# Side-chain changes in a minibinder against an archaeal gamma-glutamylcyclotransferase

A surface that mixes carboxylates with nonpolar side chains poses a chemical problem: a binder has to cover the greasy atoms without stripping water from charges it cannot compensate. The largely helical site considered here, on the gamma-glutamylcyclotransferase of a Candidatus Bathyarchaeota archaeon, was such a surface, with glutamates and an aspartate interspersed among aliphatic and aromatic residues. All structures and effects on binding described below were computed, and none was measured.

Target sequence: MIGAIPMLYFSYGSFLDTETLKRHCPSARFVARAVLSNFEVRFNFMSRTYGGGVTGVEPAQGKTARGVVYDVPAEEMVYLDTIEGVPEGVYYRQKVLVLDEGGNQLEAETYRTTDPKGPFTSTRGYVGLMLKGAREHKLEPDYIKELEDLYQSLEE

Starting minibinder, 87 residues: NDDDDNDPNKVIIPPKEHKILWKSQLRIAKKYLELKAAGDPSQKPFELRLKKLAYKIGYVLKKAKTGVSEKKLKELKKEIKEVLKEM

Modelled complex:
């Protein structure tokens, strides 16, 4: 019997906002704040849906990507693949090791841009979701400030 | 926008139908994952068929409020019925 073993999913973009994620993955549950070492968040894909740059993590020695880990049923992750455009080659799933606040390594799935380009200017709509999620999960204050500054710098 | 279908007959998917498609997608995805974990080579063609179908349903659900080709939706529902009978 295949168990209902939940998948760990590391989120760093619009799905930092739990409400938005739950529209696609209603059984998603917060597990931990986490960081992905030697990666950084870049606005490396131009989204027609948002009308601007959206995020992907890319290797960057000495940098970190801040985010959260959710617990998501594996079958809901199959649906999330379609939202992320995996069948169309927009994003792909990659297993990563992230570090939670207790120093524990968690093996999680994350999405990365298949063909990263840019940097692209983002939008208040997209960054607003990142910011809302960052506040919801109480990510590092310096990161929240960074997102606030980015949000304010973007034209509505 | 991924939708480049020229079918002029686009339809919005009502909430009840959306829920039915969602449930079907979850059942198909779960069976796909079971076959993948079992790793039986004789089931590989069916496993891949389920993966493709789960993705097709997901794409339709993604477009449910903006409109989908009526023809493609009817074809999809037929394929879902066929696959659920085989599961």
């Amino acid at each position: 019997m295949i168990g209902a073993i939940p998948m760990l999913y590391f989120s760093y973009g619009s799905f930092l906002d739990t409400e938005t994620l739950k529209r696609h993955c209603p059984s998603a549950r917060f597990v931990a704040r986490a960081v992905l070492s030697n990666f950084e968040v870049r606005f490396n894909f131009m989204s027609r849906t948002y009308g601007g740059g959206v995020t992907g993590v890319e290797p960057a020695q000495g940098k970190t990507a801040r985010g959260v880990v959710y617990d998501v049923p594996a079958e809901e992750m199959v649906y999330l693949d379609t939202i992320e455009g995996v069948p169309e080659g927009v994003y792909y799933r990659q297993k990563v090791l992230v570090l939670d606040e207790g120093g524990n390594q968690l093996e999680a799935e994350t999405y990365r841009t298949t063909d990263p380009k840019g940097p692209f200017t983002s939008t208040r709509g997209y960054v607003g979701l990142m910011l809302k999620g960052a506040r919801e999960h109480k990510l590092e204050p310096d990161y929240i400030k960074e997102l606030e500054d980015l949000y304010q710098s973007l034209e509505e | 926008n991924d939708d480049d279908d020229n079918d002029p007959n686009k339809v919005i998917i009502p909430p009840k139908e959306h829920k039915i498609l969602w449930k079907s997608q979850l059942r198909i995805a779960k069976k796909y994952l079971e076959l993948k974990a079992a790793g039986d080579p004789s089931q590989k063609p069916f496993e891949l068929r389920l993966k493709k179908l789960a993705y097709k349903i997901g794409y339709v659900l993604k477009k449910a409020k903006t409109g989908v080709s009526e023809k493609k939706l009817k074809e999809l529902k037929k394929e879902i019925k066929e696959v659920l009978k085989e599961m």

In the starting model, binder helix 1 placed W22 against target P26 and Y79, L26 against target E75, A29 against target E75 and V78, and L33 against target A74, E75 and V78. From binder helix 2, Y55 lay against target V78, D81, T82 and P87 and formed a hydrogen bond with D81. Binder L61 met target Y79, and binder K62 met target I83.

Each variant was made from the running best, initially the starting design, and compared with it. All changes were in the binder.

## 1. K23→P

With K23→P in helix 1, predicted binding was much stronger than for the starting design. Neither the lysine nor the proline made a steady contact with the target, so the contacts did not explain the gain. Proline restricts the backbone and lacks an amide hydrogen, and it may have altered the local shape of the helix beside binder W22, although this was only a conjecture. The variant became the running best, and P23 was carried forward.

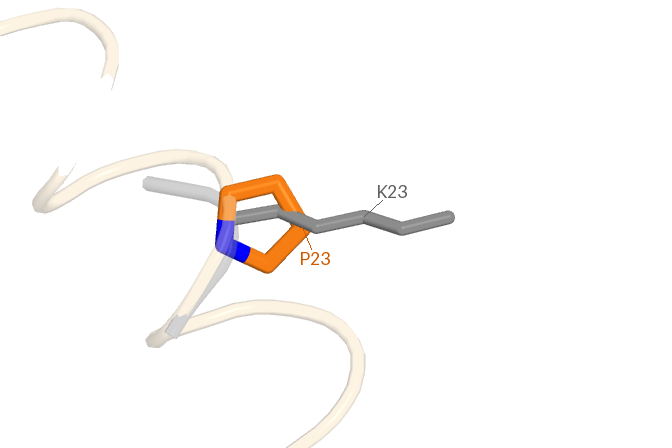
Close-up of K23→P, with the old side chain in gray and the new one in orange; target residues, blue in these close-ups, are too distant to be drawn here. Throughout, dashed lines are the polar contacts of just the one model drawn; some don't hold up in repeat predictions, and the text doesn't count them.

## 2. H18→Y

H18→Y, also in helix 1, was computed to be strongly unfavorable. The histidine had no persistent contact with the target, yet the tyrosine variant could not be placed reliably in a complex. The result could not be traced to the loss of any particular contact made by this residue, and H18 was retained.

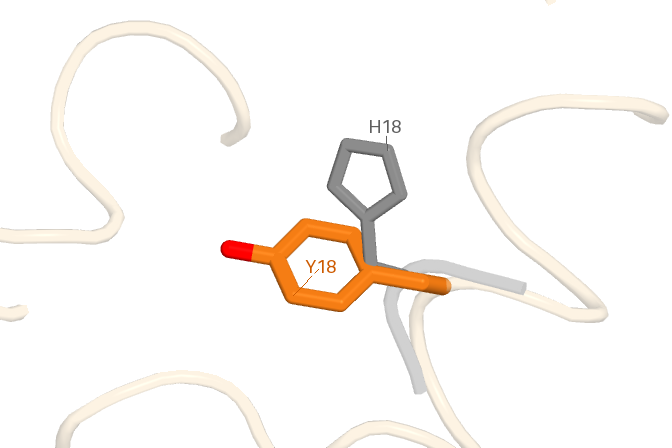
H18→Y overlaid on the earlier design's pose, with no target residue near enough to draw.

## 3. A37→L and Y55→N

The variant combining A37→L in helix 1 with Y55→N in helix 2 scored far below the running best, and its binding pose was uncertain. Binder A37 had only grazed target I2, whereas Y55 had spread its ring over target V78, D81, T82 and P87 and hydrogen-bonded to D81. Asparagine can form hydrogen bonds but has neither the reach nor the flat surface of tyrosine. Lost coverage was thus a plausible cause, though a contribution from the leucine could not be excluded. Neither change was kept.

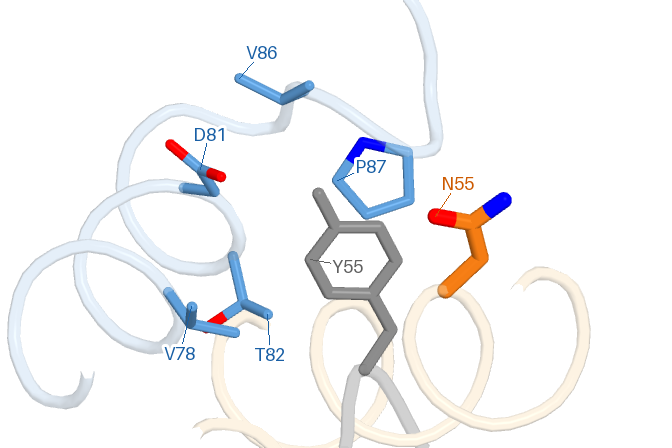
Y55→N overlaid on the earlier design's pose, with target V78, D81, T82, V86 and P87.

## 4. N1→F and A54→V

N1→F at the amino terminus and A54→V in helix 2 were together predicted to be highly deleterious. Binder N1 had formed a backbone hydrogen bond with target T49, and A54 had made marginal contact with target V78. The variant gave no dependable complex. A backbone bond does not strictly require asparagine, so its loss was not a necessary consequence of the phenylalanine. Valine, being β-branched, suits a helix less well than alanine and might have crowded its neighbors. The two effects could not be separated, and both changes were discarded.

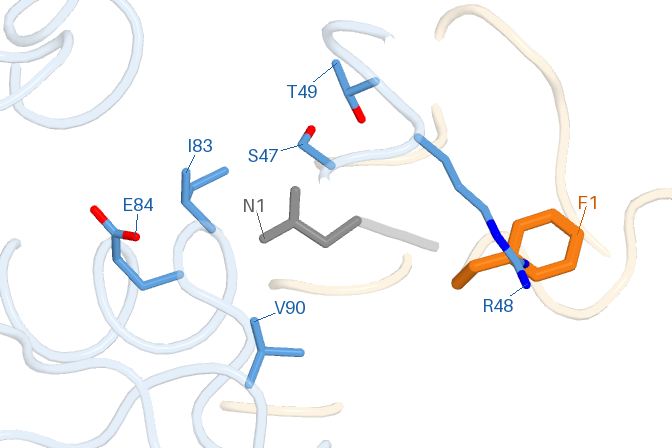
N1→F overlaid on the earlier design's pose, with target residues including S47, R48, T49 and E84.

## 5. N1→S and Y55→V

Pairing N1→S in the terminal loop with Y55→V in helix 2 made predicted binding much weaker, and no clear pose emerged. Serine kept the terminus small and polar and could in principle have preserved the backbone bond to target T49. Valine was nonpolar but probably too short to span the surface from target V78 to P87, and it had no hydroxyl for D81. The tyrosine replacement seemed the likelier cause, although it was not tested alone. The running best was unchanged.

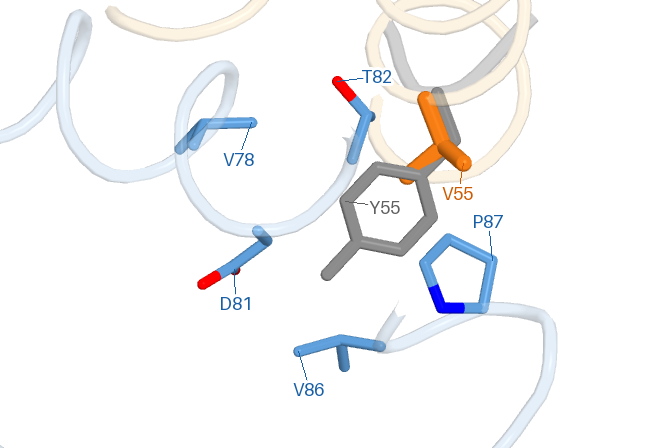
Y55→V overlaid on the earlier design's pose, alongside target V78, D81, T82, V86 and P87.

## 6. W22→F and A37→W

W22→F and A37→W, both in helix 1, were computed to be very unfavorable in combination. The indole of binder W22 had rested against target P26 and Y79, two rings well suited to a broad aromatic partner. Phenylalanine offered less surface, while tryptophan at position 37 added considerable bulk where alanine had just brushed target I2. Either might have accounted for the poorly defined complex, so the variant did not establish that position 22 required tryptophan. Both original residues stayed.

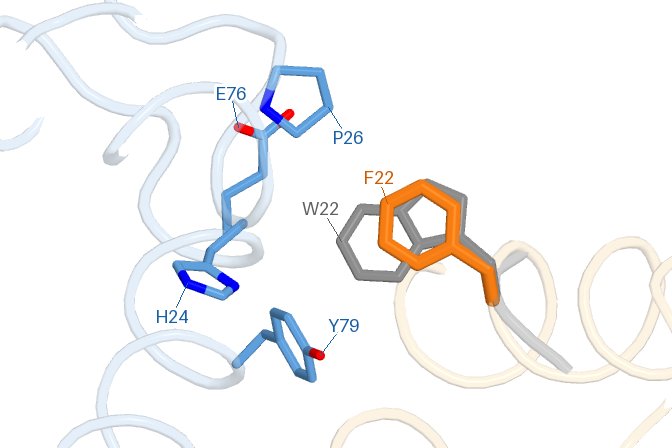
W22→F overlaid on the earlier design's pose, with target H24, P26, E76 and Y79.

## 7. L33→F

The single change L33→F in helix 1 scored far below the running best. The leucine had fitted against target A74, E75 and V78, but with phenylalanine no reliable bound arrangement was found. Both residues are hydrophobic, which suggested that shape mattered here: a rigid, flat ring may not have settled onto the target helix as the branched aliphatic chain did. L33 was retained.

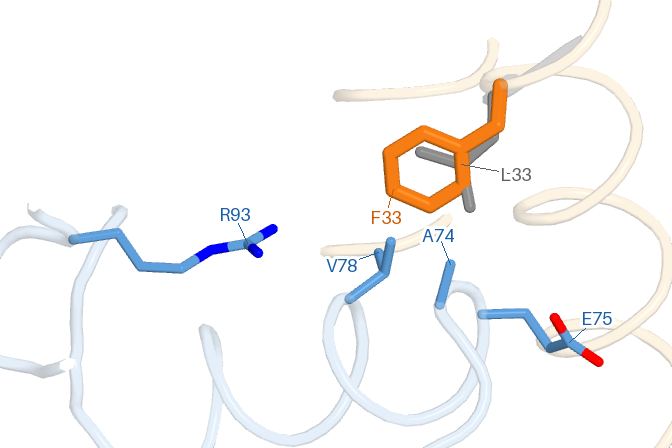
L33→F overlaid on the earlier design's pose, with target A74, E75, V78 and R93.

## 8. E47→A

Predicted binding was much weaker with E47→A in helix 2. The glutamate had made no steady contact with the target, but the position of the binder became uncertain once it was replaced. Direct contacts offered no explanation for this result, and the change was not adopted.

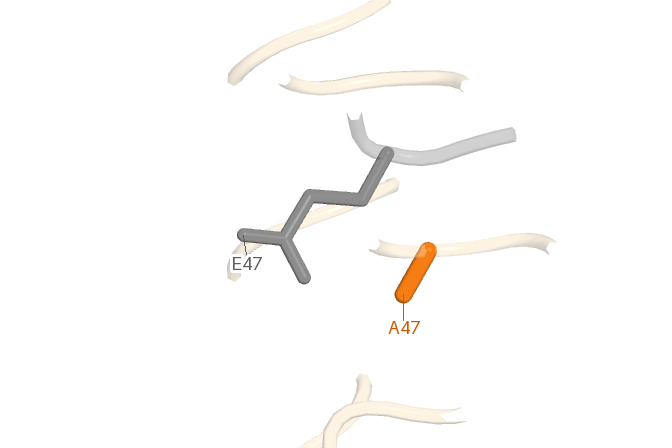
E47→A overlaid on the earlier design's pose; no target residue lies close enough to be shown.

## 9. A29→Y and Y55→Q

A29→Y in helix 1, made together with Y55→Q in helix 2, was predicted to be strongly deleterious. The methyl group of binder A29 had sat against target E75 and V78, probably leaving little room for a phenol ring. At position 55, glutamine could still hydrogen-bond but lacked the aromatic face that had covered target T82 and P87. The variant had no well-defined pose, and neither change could be singled out. Both were dropped.

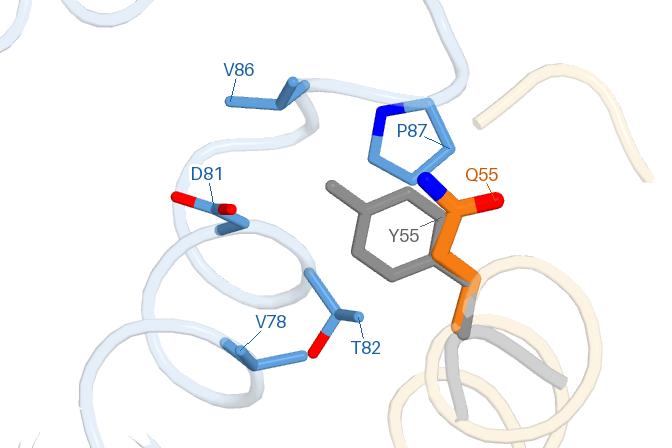
Y55→Q overlaid on the earlier design's pose, near target V78, D81, T82, V86 and P87.

## 10. A29→L and K30→L

The adjacent helix 1 changes A29→L and K30→L left predicted binding far weaker, with no trustworthy model of the complex. Leucine at position 29 might have suited target V78 chemically, but it was much larger than the alanine that had lain against V78 and E75. Binder K30 had been in only glancing contact with target E75, though its replacement removed a positive charge near that carboxylate. Crowding, lost charge complementarity or both could have been responsible. The pair was not kept.

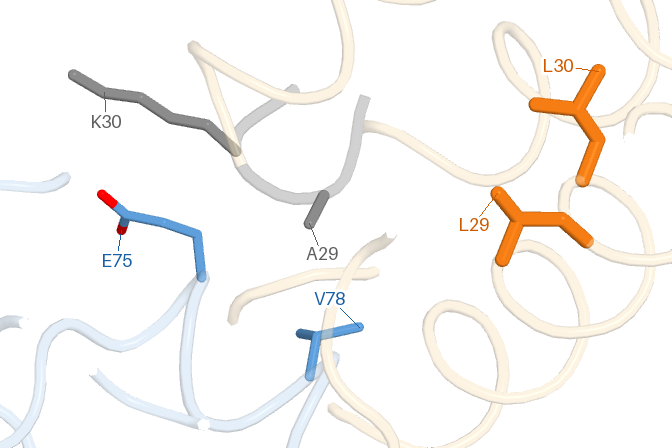
A29→L and K30→L overlaid on the earlier design's pose, with target E75 and V78.

## 11. A29→K and Y55→H

A variant carrying A29→K in helix 1 and Y55→H in helix 2 scored far below the running best. Lysine might have paired with target E75, but it also brought a long, charged chain to the spot where alanine had met the nonpolar target V78. Histidine preserved a ring at position 55, although a smaller and more polar one than had reached from target V78 to P87. No convincing pose was obtained to show whether either residue could adapt, and neither was carried forward.

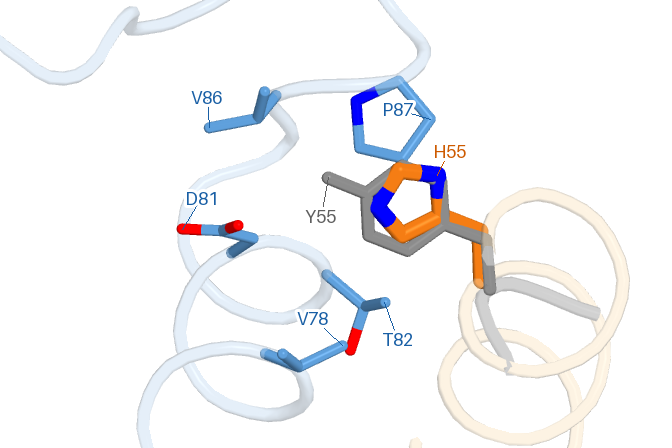
Y55→H overlaid on the earlier design's pose, with target V78, D81, T82, V86 and P87.

## 12. L26→N

L26→N in helix 1 was computed to be strongly unfavorable. Binder L26 had lain against target E75, and the asparagine variant lacked a dependable binding pose. Although glutamate ends in a charge, its methylene groups offer a nonpolar surface that leucine can cover. Asparagine presumably covered it poorly, and its lower helix propensity may have added to the cost. The leucine was kept.

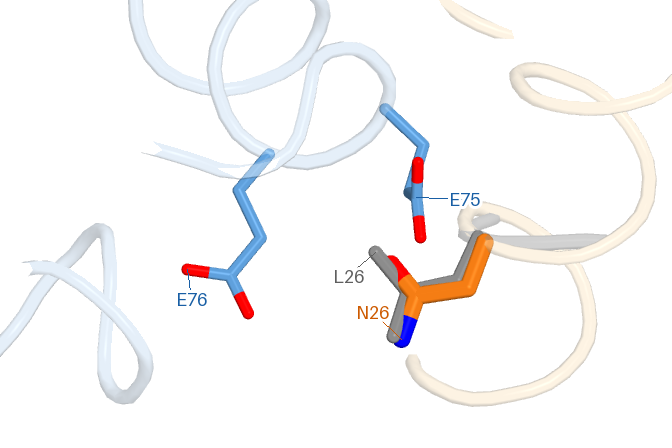
L26→N overlaid on the earlier design's pose, beside target E75 and E76.

## 13. A29→K

On its own, A29→K in helix 1 was predicted to be highly deleterious. The alanine's close fit against target E75 and V78 gave way to an unresolved pose, so the lysine was sufficient for a large loss without the Y55→H of variant 11. Tyrosine, leucine and lysine at this position differed in chemistry, but all exceeded alanine in size and all appeared in much poorer variants. Lack of space was the simplest inference, although only lysine was examined alone. A29 remained.

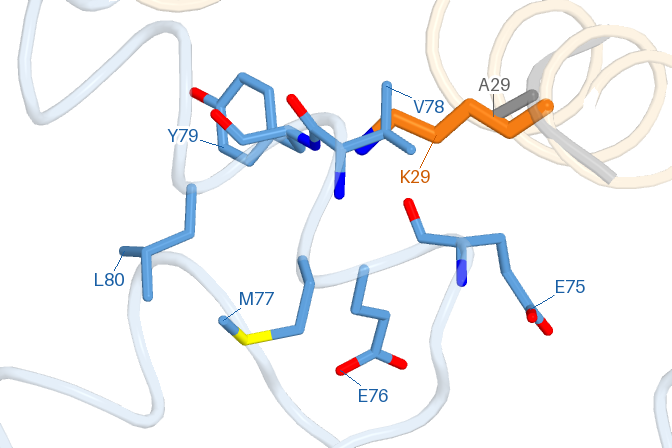
A29→K overlaid on the earlier design's pose, with target residues including E75, V78 and Y79.

## 14. Q25→F and F46→M

Q25→F in helix 1 and F46→M in helix 2 were together computed to be favorable, by a clear margin. Binder Q25 had only skimmed target E75, V78 and Y79, whereas F25 lay firmly against V78 and Y79, giving the valine and the tyrosine ring a nonpolar partner. Position 46 had no steady target contact with either side chain. The new phenylalanine was therefore the more likely source of the gain, but it was not tested separately.

The interface also shifted elsewhere. Binder W22 gained a contact with target E76, while binder Y55 lost its contacts with target V78 and D81, including the hydrogen bond. That bond was evidently dispensable in this model. The variant became the running best, carrying F25 and M46 forward along with P23.

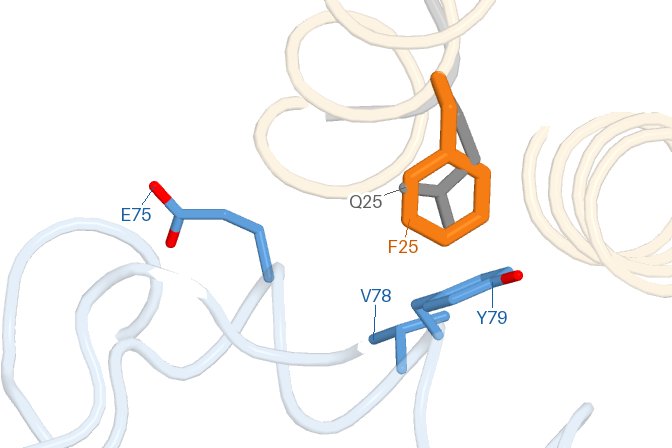
Close-up of Q25→F, with target E75, V78 and Y79.

## 15. E47→A

E47→A in helix 2, now made in the design containing F25 and M46, was predicted to be neutral. Neither glutamate nor alanine had a lasting contact with the target. The same change had been very costly in variant 8, so its computed effect depended on the background. The revised interface may have been less easily disturbed, but the contacts did not show why. The running best kept E47.

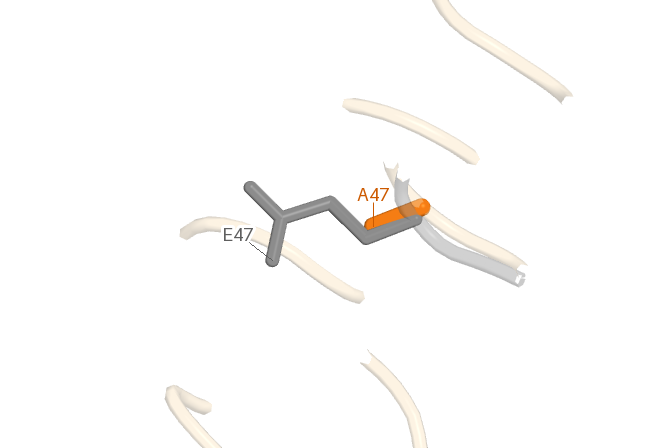
Close-up of E47→A, with no target residue within drawing distance.

## 16. K78→A

The variant with K78→A in binder helix 3 scored about level with the running best. This position had no steady contact with the target before or after the change. Removing the lysine's charge and length thus appeared to matter little to the interface, and the change was not adopted.

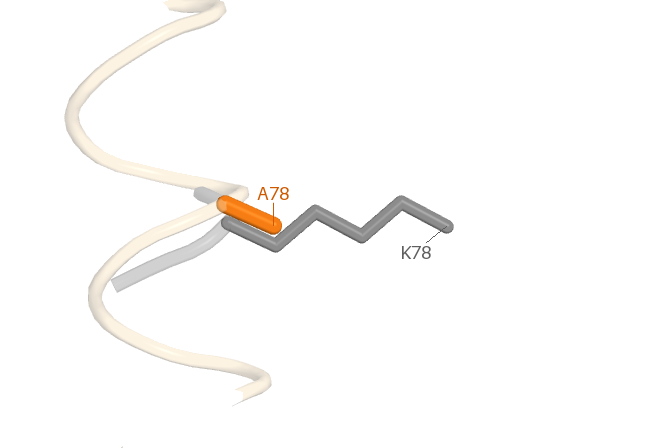
Close-up of K78→A in the binder; no target residue is near enough to appear.

## 17. K36→E

Predicted binding was essentially unchanged by K36→E in helix 1. Reversing a charge might have been costly opposite an acidic site, but neither side chain engaged the target persistently. The position was probably too far from the target's carboxylates for the sign of its charge to matter much. K36 was retained.

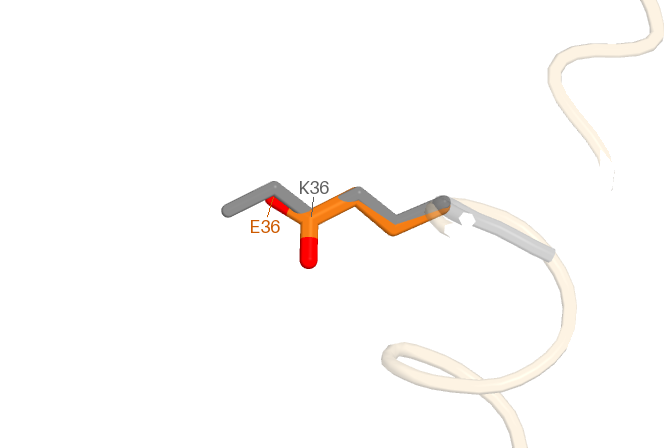
Close-up of K36→E, with no target residue close enough to draw.

## 18. I13→V and L48→Q

I13→V in the loop before helix 1 and L48→Q in helix 2 were jointly predicted to be neutral. The first removed one carbon, and the second exchanged a nonpolar side chain for a polar one. Neither position contacted the target steadily in either design, consistent with the lack of effect. The running best stayed as it was.

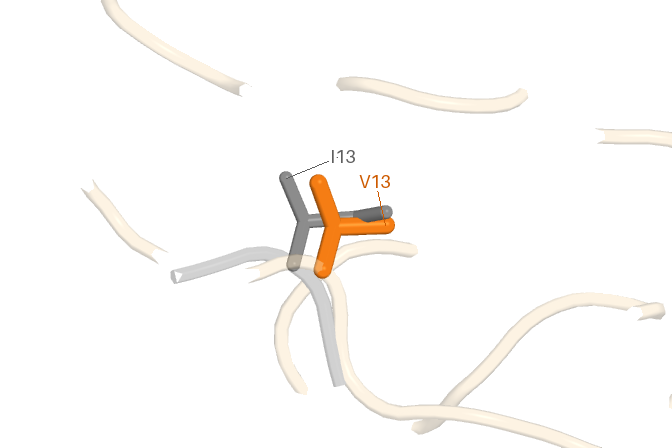
Close-up of I13→V, with no target residue near enough to be shown.

## The final design and what the site favored

The best design overall was variant 14, which differed from the start by K23→P, Q25→F and F46→M. It scored far above the starting design, and its modelled interface was well defined.

Final sequence: NDDDDNDPNKVIIPPKEHKILWPSFLRIAKKYLELKAAGDPSQKPMELRLKKLAYKIGYVLKKAKTGVSEKKLKELKKEIKEVLKEM

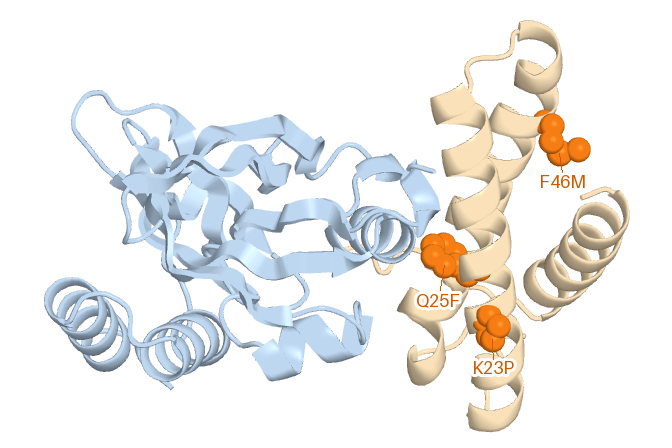
The whole final complex, with the target in pale blue, the binder in pale orange and the side chains that differ from the start as orange spheres.

The predictions favored a largely nonpolar binder face laid along the target helix from A74 to I83. Binder helix 1 supplied most of it, with aromatic residues at positions 22 and 25: W22 met target P26, E76 and Y79, and F25 met V78 and Y79. Farther along, the predictions favored leucine at 26 against target E75, a small alanine at 29 against E75 and V78, and leucine at 33 against A74, E75 and V78.

On binder helix 2, Y55 covered target T82 and P87. Every variant replacing it scored far lower, though each also carried a second change, so the case for a large aromatic residue there was only suggestive. Binder L61 met target Y79, and binder K62 lay against target I83 and hydrogen-bonded to the backbone of T82, but neither was varied. At the edge of the site, binder N1 touched target F45, and binder D2 sat near the like charge of target E88, a possible liability that went untested.

The predictions argued against enlarging position 29, putting a short polar residue at 26 or placing an aromatic ring at 33. Away from the contact surface, they favored keeping P23 and H18 for reasons the contacts did not reveal. Above all, they favored close-fitting aromatic and aliphatic side chains around target V78 and Y79, even on a surface rich in acidic residues.